# Side-chain replacements in a minibinder against cytidine deaminase

The target was cytidine deaminase from Alphaproteobacteria.

Target sequence: MSRFDELFAAAAAARANAYDKYSGFAVGAAVLGKDGKIYAGCNVENASFPEGWCAETTALGKMICSGEREVAEVLVMADAALCTPCGGCRQRLAEFASDDVVVHICDLSGLRKNYTIGELLPARFVLEAGESASA

Starting binder sequence: SKVEEFLDFMRQDIAFFLRWIKNAGLPEETAEYNLREFKGMKEYDFELFRAQASEREVREAEREVREIMREAEREFREIIRELARQ

Predicted complex (target, then binder):
């Protein structure tokens, strides 16, 4: 079984438990840590829109809680042609993933498109900007 | 272009938010609260874009953002009216 297939299966299993009460749109995500382990999550919605979180955030939370802080690969899947991470989740992923980390965007049948983190967040917010902004 | 990419992501977020509003079936007051919160989230996203963009790009994007948000609010109002008729 390929790494992609493992990520897809983990994301699909997590998606089955999505708390999508408000949107009716269930999303699963899987994050591969640099430790070689897969961390999966689903969206957890809230009656207050800003307090809901996407599947990627759940997956990241699990990774951090296990002690791993570096993302090697990401997969996101939903019943949609192109389910890309929202703005907030792109920023959260970028905190722990370099620009070249691949994000697999999948529907329920498989891969639809690959992005890199850099492509998804071309204008990321960086608190280290004083150091990185000097040109 | 950086402007086009930002606007595309913004349109995706708006589409999801409107789906969320339509499906949630919230009382009108609660839906209005969530529209205000969503607008605040988009203002924050624009400030992140502003930090990385040229003055020209910011002026171009700002005009487009206002138009996109105006359209989003009109669609929001239509959704609320349709739900009230049900």

All structures here were modelled, and every effect on binding is a prediction drawn from them rather than a measurement.

## Step 1: Trp20Lys

Trp20, in the binder's first helix, lay against target Tyr22, Ser23, Ala47 and Phe49. With lysine there, the design was predicted to bind far worse and could not be placed reliably. A flexible, charged chain was probably a poor substitute for a broad ring between two aromatic residues.

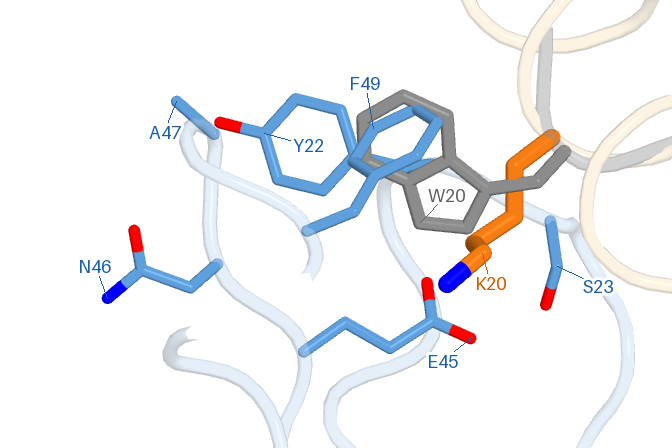
Binder Trp20Lys near target Tyr22, Ser23, Ala47 and Phe49, with the old side chain gray, the new one orange and target residues blue. Here and below, any dashes link polar atoms that lie close in one sampled model; a bond that most other predictions lack is treated as absent in the text.

## Step 2: Phe17Gly

Binder Phe17, a turn earlier, touched target Phe49. Its replacement by glycine was predicted to make binding far worse, and no dependable complex emerged. Losing the ring presumably removed hydrophobic packing, and glycine may also have loosened the helix.

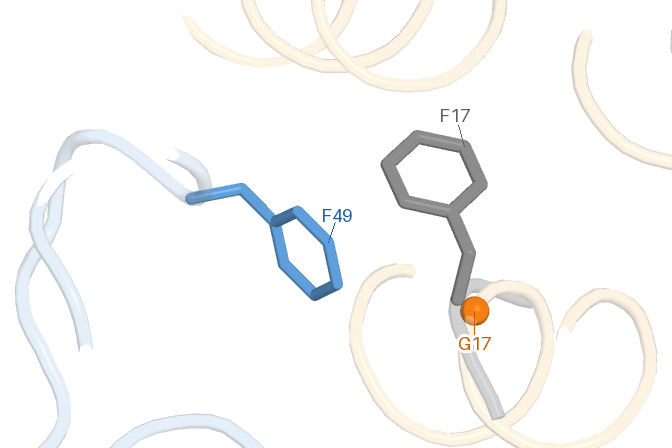
Binder Phe17Gly beside target Phe49.

## Step 3: Asp13Ile and Ala24Arg

Binder Asp13 only grazed target Cys86, Gly87 and Arg90, while Ala24 rested on target Tyr22 and shared a backbone hydrogen bond with it. The double variant was predicted to bind far worse, with its position left uncertain. Arginine may have crowded Tyr22, but either replacement could have been responsible.

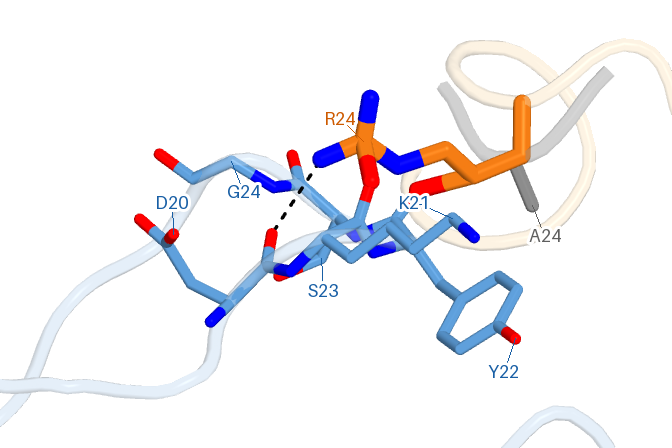
Binder Ala24Arg near target Lys21, Tyr22 and Ser23.

## Step 4: Phe16Tyr

Binder Phe16 nestled against target Ser23, Phe25 and Phe49. Tyrosine was predicted to bind about equally well and was not adopted. It preserved those contacts and added a hydrogen bond to target Glu45. Binder Arg19 also bonded to the backbone of target Gly24, while binder Asn23 lost its packing on target Tyr22. Gains and losses may have cancelled.

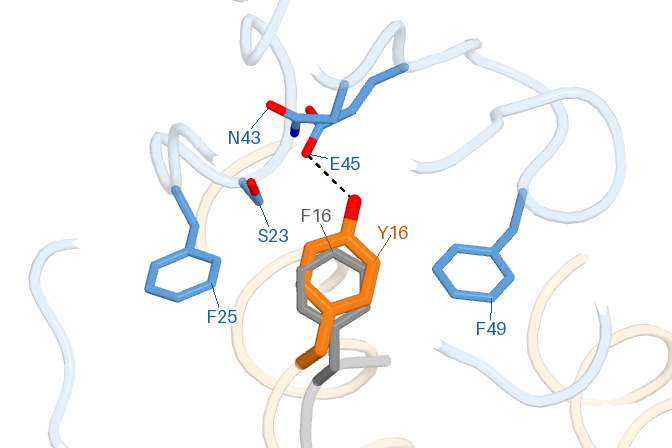
Binder Phe16Tyr among target Ser23, Phe25, Glu45 and Phe49.

## Step 5: Phe9Val

Phe9, early in the binder's first helix, leaned on target Arg90 and Leu120. The valine variant was predicted to bind better and became the working design. Val9 retained only Arg90, but binder Lys2 reached target Ala123, Ala51 met target Phe125, and Gln12 bonded to the backbone of target Thr84. The smaller side chain may have let the binder settle closer.

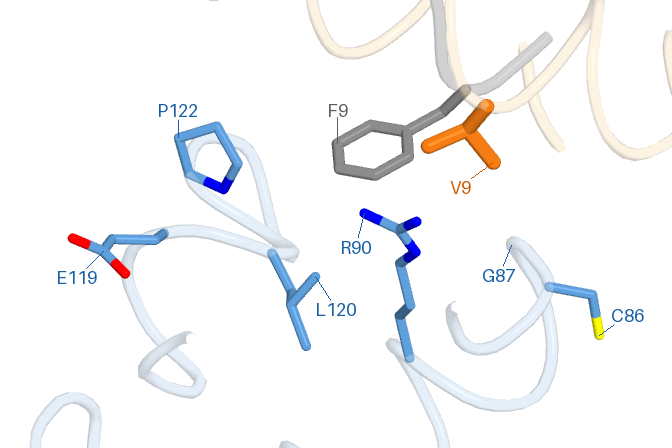
Binder Phe9Val near target Cys86, Arg90 and Leu120.

## Step 6: Trp20Phe

Binder Trp20 still spanned target Tyr22, Ser23, Ala47 and Phe49. Predicted binding was far worse with phenylalanine. The smaller ring missed Ser23, binder Asn23 lost its packing and hydrogen bond with target Tyr22, and binder Lys2 left target Ala123. With the neighbouring residues unchanged, phenylalanine probably underfilled the site.

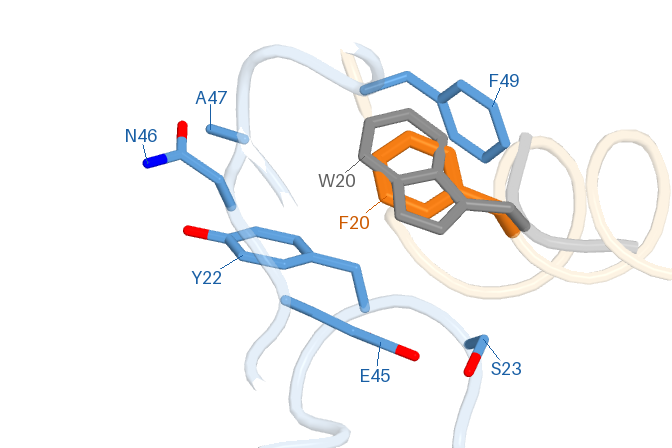
Binder Trp20Phe among target Tyr22, Ser23, Ala47 and Phe49.

## Step 7: Lys2Ala and Phe16Arg

Binder Lys2 touched target Ala123, and Phe16 contacted target Ser23, Phe25 and Phe49. Together, the replacements were predicted to make binding far worse, and modelling found no convincing arrangement. A charge between two target phenylalanines was a plausible cause, although neither replacement was tested alone.

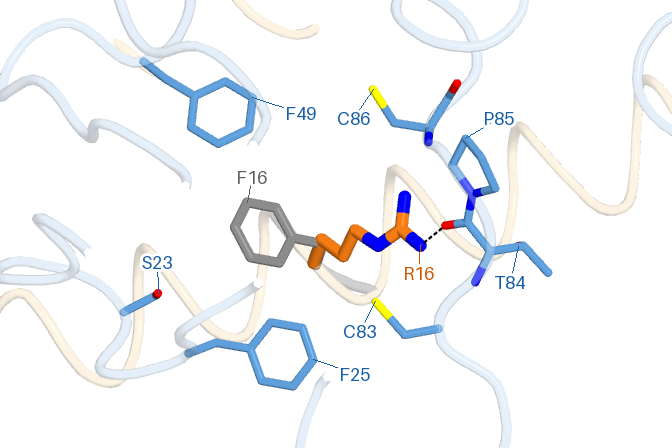
Binder Phe16Arg near target Ser23, Phe25 and Phe49.

## Step 8: Asp13Lys

In the working design, binder Asp13 brushed target Cys86 and Gly87. The lysine variant was predicted to bind worse. Lys13 made no lasting contact, binder Gln12 lost both hydrogen bonds to target Thr84, and binder Lys2 left target Ala123. Reversing the charge near target Arg90 may have disturbed this stretch of helix.

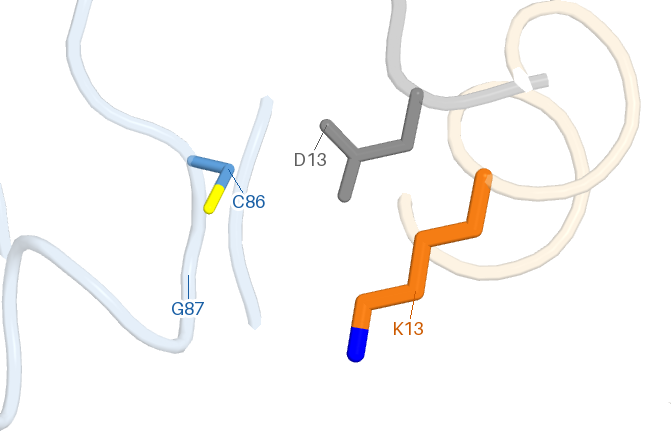
Binder Asp13Lys beside target Cys86 and Gly87.

## Step 9: Glu5Asp

Glu5, near the binder's amino terminus, rested on target Pro122. Aspartate left predicted binding essentially unchanged, so the working design kept glutamate. The shorter side chain carried the same charge and still reached Pro122, which probably explained the tolerance.

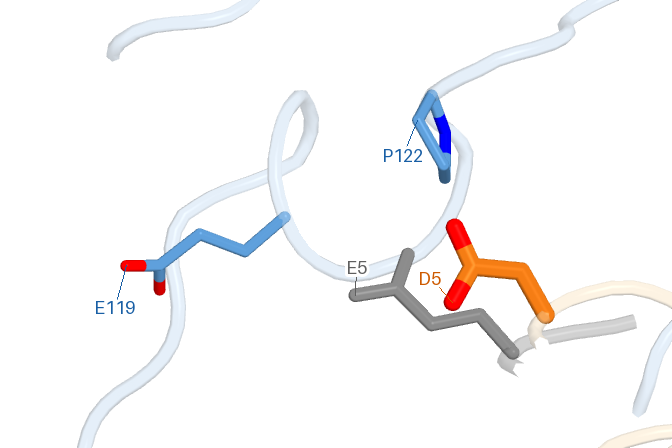
Binder Glu5Asp near target Glu119 and Pro122.

## Step 10: Phe17Ala

Alanine replaced binder Phe17, whose ring met target Phe49. This design was predicted to bind far worse. Ala17 still touched Phe49, and binder Arg19 gained a hydrogen bond to the backbone of target Gly24. Since helix-friendly alanine fared poorly, as glycine had, the missing ring was the likelier explanation for both.

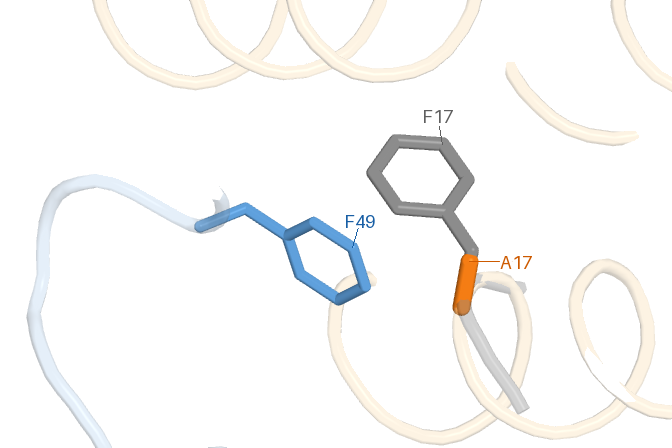
Binder Phe17Ala beside target Phe49.

## Step 11: Glu37Phe and Met41Phe

In the binder's second helix, Glu37 touched target Pro50, and Met41 touched both Pro50 and target Phe49. Two phenylalanines there were predicted to make binding far worse, leaving no trustworthy binding mode. Rigid rings may have fitted less readily than flexible chains, though their separate effects were unknown.

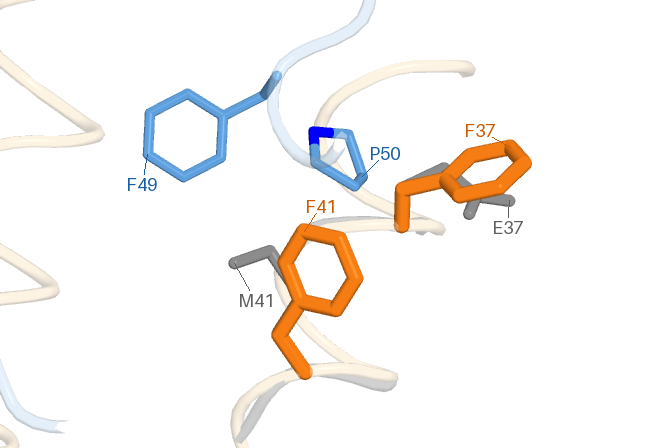
Binder Glu37Phe and Met41Phe near target Phe49 and Pro50, with the variant laid onto the earlier design's pose.

## Step 12: Trp20Tyr

Tyrosine took the place of binder Trp20 among target Tyr22, Ser23, Ala47 and Phe49. The variant was predicted to bind far worse. Tyr20 packed only on Tyr22 and Phe49, and hydrogen-bonded to the backbone of target Asn46 and Ala47. These bonds apparently did not make up for tryptophan's wider surface.

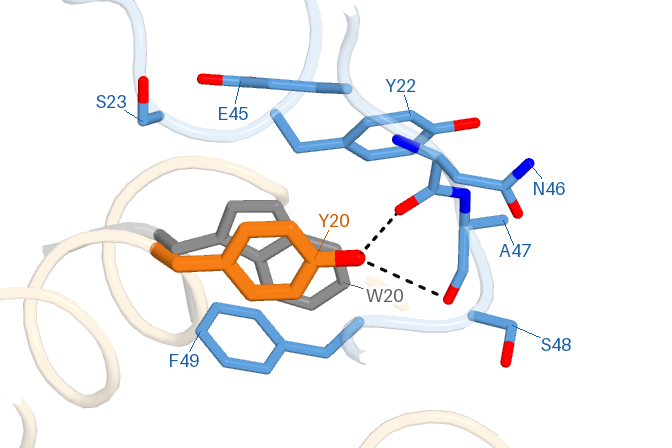
Binder Trp20Tyr among target Tyr22, Asn46, Ala47 and Phe49.

## Step 13: Glu37Ile

Binder Glu37, adjoining target Pro50, was replaced on its own. With isoleucine, the design was predicted to bind far worse, and its placement was unreliable. Together with step 11, this suggested that the position suited a flexible polar residue more than a bulky hydrophobic one, although the single contact did not explain so large an effect.

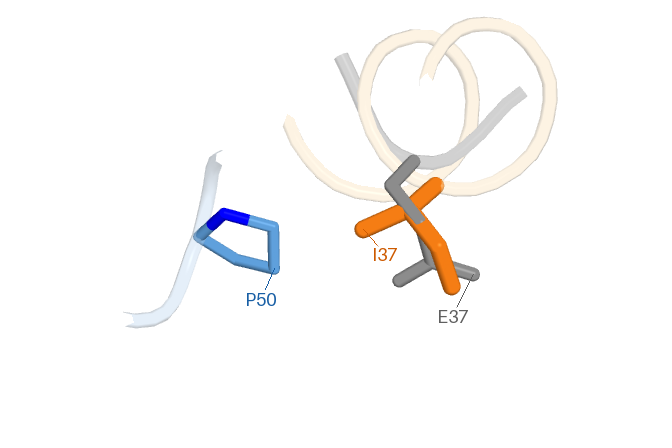
Binder Glu37Ile beside target Pro50.

## Step 14: Tyr33Glu and Phe49Leu

Binder Tyr33 packed against and hydrogen-bonded to target Ser48, while the binder's own Phe49 touched target Ala123. Binding was predicted to be far worse after both replacements. Neither new residue held a steady contact, binder Asn23 lost packing on target Tyr22, and binder Ala51 left target Phe125. Both side chains may have been too short, but their contributions could not be separated.

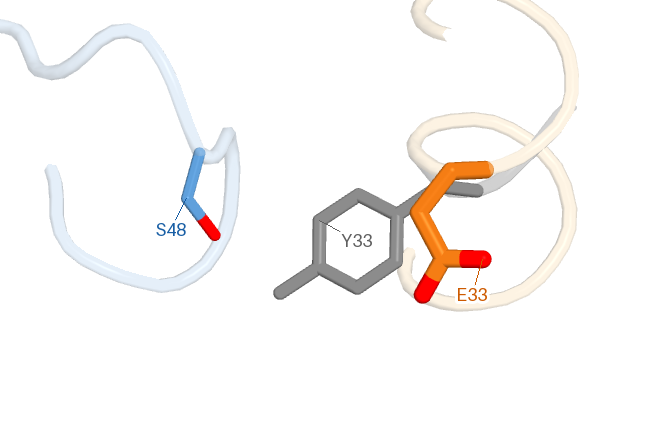
Binder Tyr33Glu beside target Ser48.

## Step 15: Asn23Ile and Met41Gln

Binder Asn23 touched target Tyr22 and Ser23 and bonded to the Tyr22 backbone, while binder Met41 covered target Phe49 and Pro50. The pair of replacements was predicted to make binding far worse, without a well-defined complex. Isoleucine lacked a hydrogen-bonding side chain, and glutamine brought polarity to a hydrophobic patch; either could have mattered.

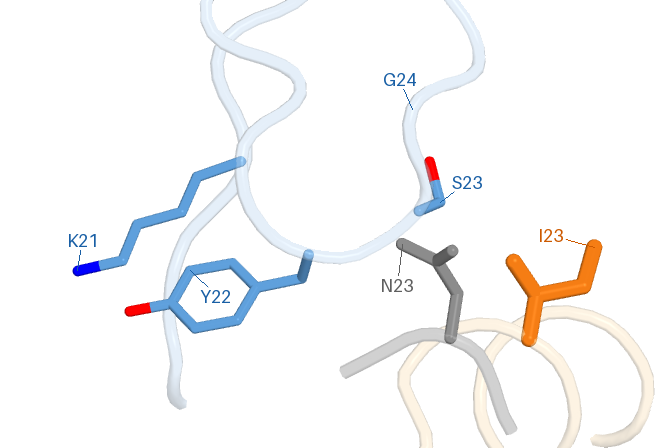
Binder Asn23Ile near target Tyr22 and Ser23.

## Step 16: Trp20Met

Methionine was substituted for binder Trp20, which contacted target Tyr22, Ser23, Ala47 and Phe49. The result was predicted to bind far worse. Met20 kept all but Ala47, yet the packing around target Phe49 shifted: binder Ile21 and Leu26 gained contact, while Phe16, Phe38 and Met41 lost it. A ring at position 20 may have helped organize this cluster.

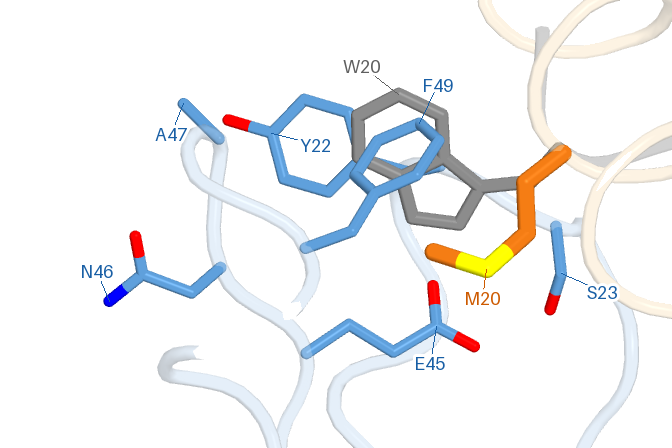
Binder Trp20Met among target Tyr22, Ser23, Ala47 and Phe49.

## Step 17: Phe16Tyr and Trp20Phe

Binder Phe16 and Trp20 sat a turn apart, both touching target Ser23 and Phe49. Phe16 also met target Phe25, and Trp20 met target Tyr22 and Ala47. The combination was predicted to bind better and became the working design.

Tyr16 kept its predecessor's packing and bonded to target Glu45, while Phe20 touched Tyr22, Ala47 and Phe49. Binder Asn23 lost its hold on Tyr22, but binder Glu5 formed a salt bridge with target Arg90, Val9 reached target Cys86, and Gln12 packed on target Thr84. Phe16Tyr alone had been neutral in the starting design, and Trp20Phe alone strongly unfavourable in step 6, so the replacements appeared to depend on each other. Perhaps the smaller ring left room for tyrosine to anchor the helix more favourably.

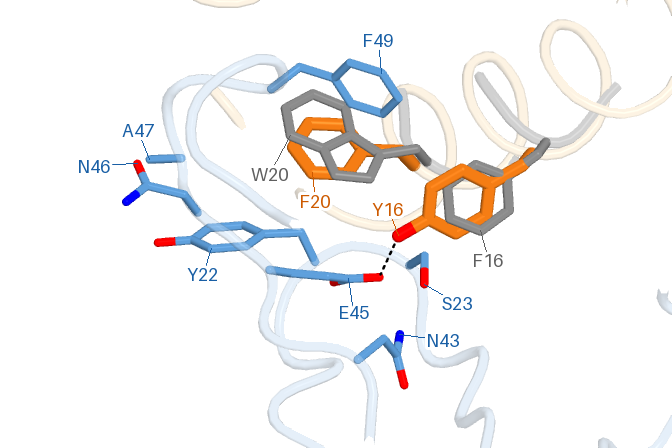
Binder Phe16Tyr and Trp20Phe among target Tyr22, Ser23, Glu45, Ala47 and Phe49.

## Step 18: Glu5Leu and Phe38Tyr

Binder Glu5 now paired with target Arg90 and touched target Leu120 and Pro122, while binder Phe38 met target Phe49. This variant was predicted to bind worse. Both new residues kept their packing, but the salt bridge vanished and binder Asn34 no longer packed on target Phe49. The lost charge pair or the added hydroxyl could each have contributed.

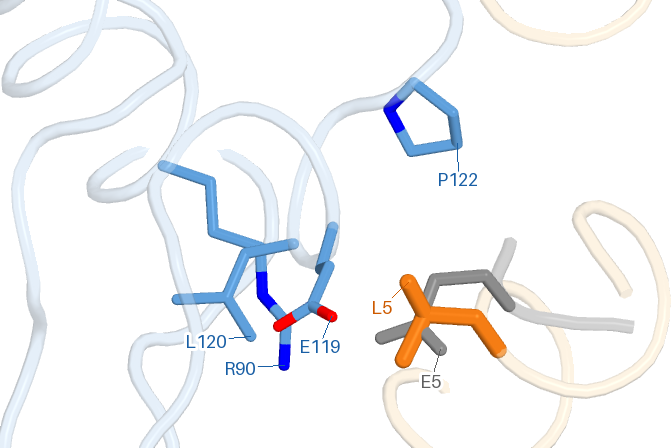
Binder Glu5Leu near target Arg90, Leu120 and Pro122.

## Step 19: Ala24Gly

Ala24, at the end of the binder's first helix, packed on target Tyr22 and shared a backbone hydrogen bond with it. Glycine was predicted to improve binding and was carried forward. The hydrogen bond survived without the packing, and binder Leu26 reached target Ala47, although binder Asp13 and Asn23 lost packing on target Cys86 and Ser23, respectively. Glycine's flexibility may have eased the adjoining loop toward the target.

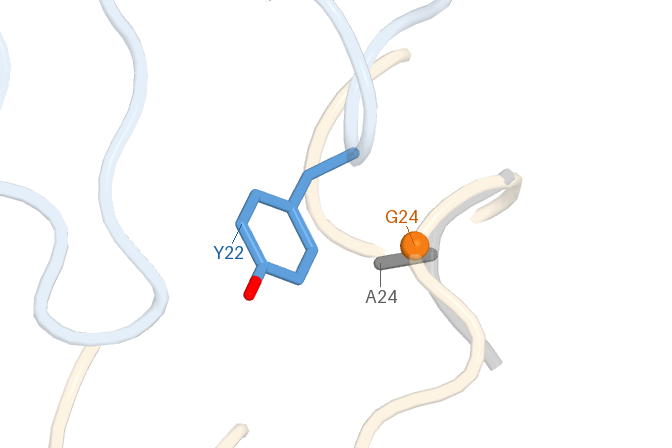
Binder Ala24Gly beside target Tyr22.

## What the target favoured

The best design combined Phe9Val, Phe16Tyr, Trp20Phe and Ala24Gly. It was predicted to bind far better than the starting design, with a confidently modelled interface.

Final binder sequence: SKVEEFLDVMRQDIAYFLRFIKNGGLPEETAEYNLREFKGMKEYDFELFRAQASEREVREAEREVREIMREAEREFREIIRELARQ

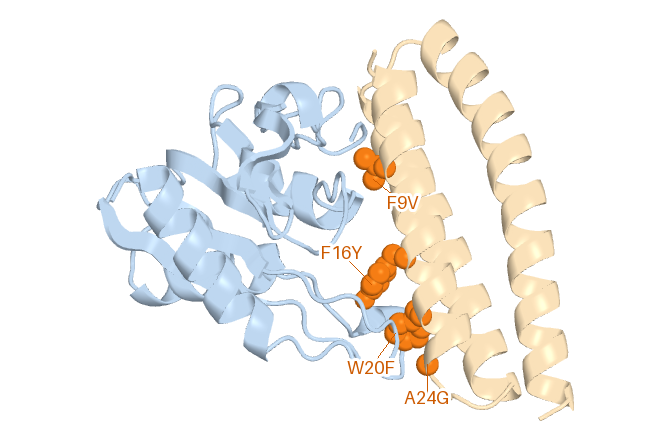
The whole final complex, with the target pale blue, the binder pale orange and side chains that differ from the start as orange spheres.

The predictions favoured a largely hydrophobic cluster around target Phe49, built from binder Tyr16, Phe17, Phe20, Phe38 and Met41. Position 17 preferred its large ring to glycine or alanine. Position 20 preferred tryptophan to every alternative tried beside Phe16, but phenylalanine was favoured when paired with Tyr16, which bonded to target Glu45.

Smaller residues were favoured at two sites: valine at binder position 9, against target Cys86 and Arg90, and glycine at 24, beside target Tyr22. Polar contacts bordered the cluster, joining binder Glu5 to target Arg90, Gln12 to Thr84, Tyr33 to Ser48, and Asn23 and Asn34 to the target backbone. Binder Leu48, Phe49 and Gln52 covered the target stretch from Ala123 to Phe125, though none was tested alone.

The predictions argued against lysine at binder positions 13 and 20, against stripping the ring from 17, and against isoleucine at 37. They also favoured judging neighbouring replacements together, since one that was unfavourable alone became part of the best design.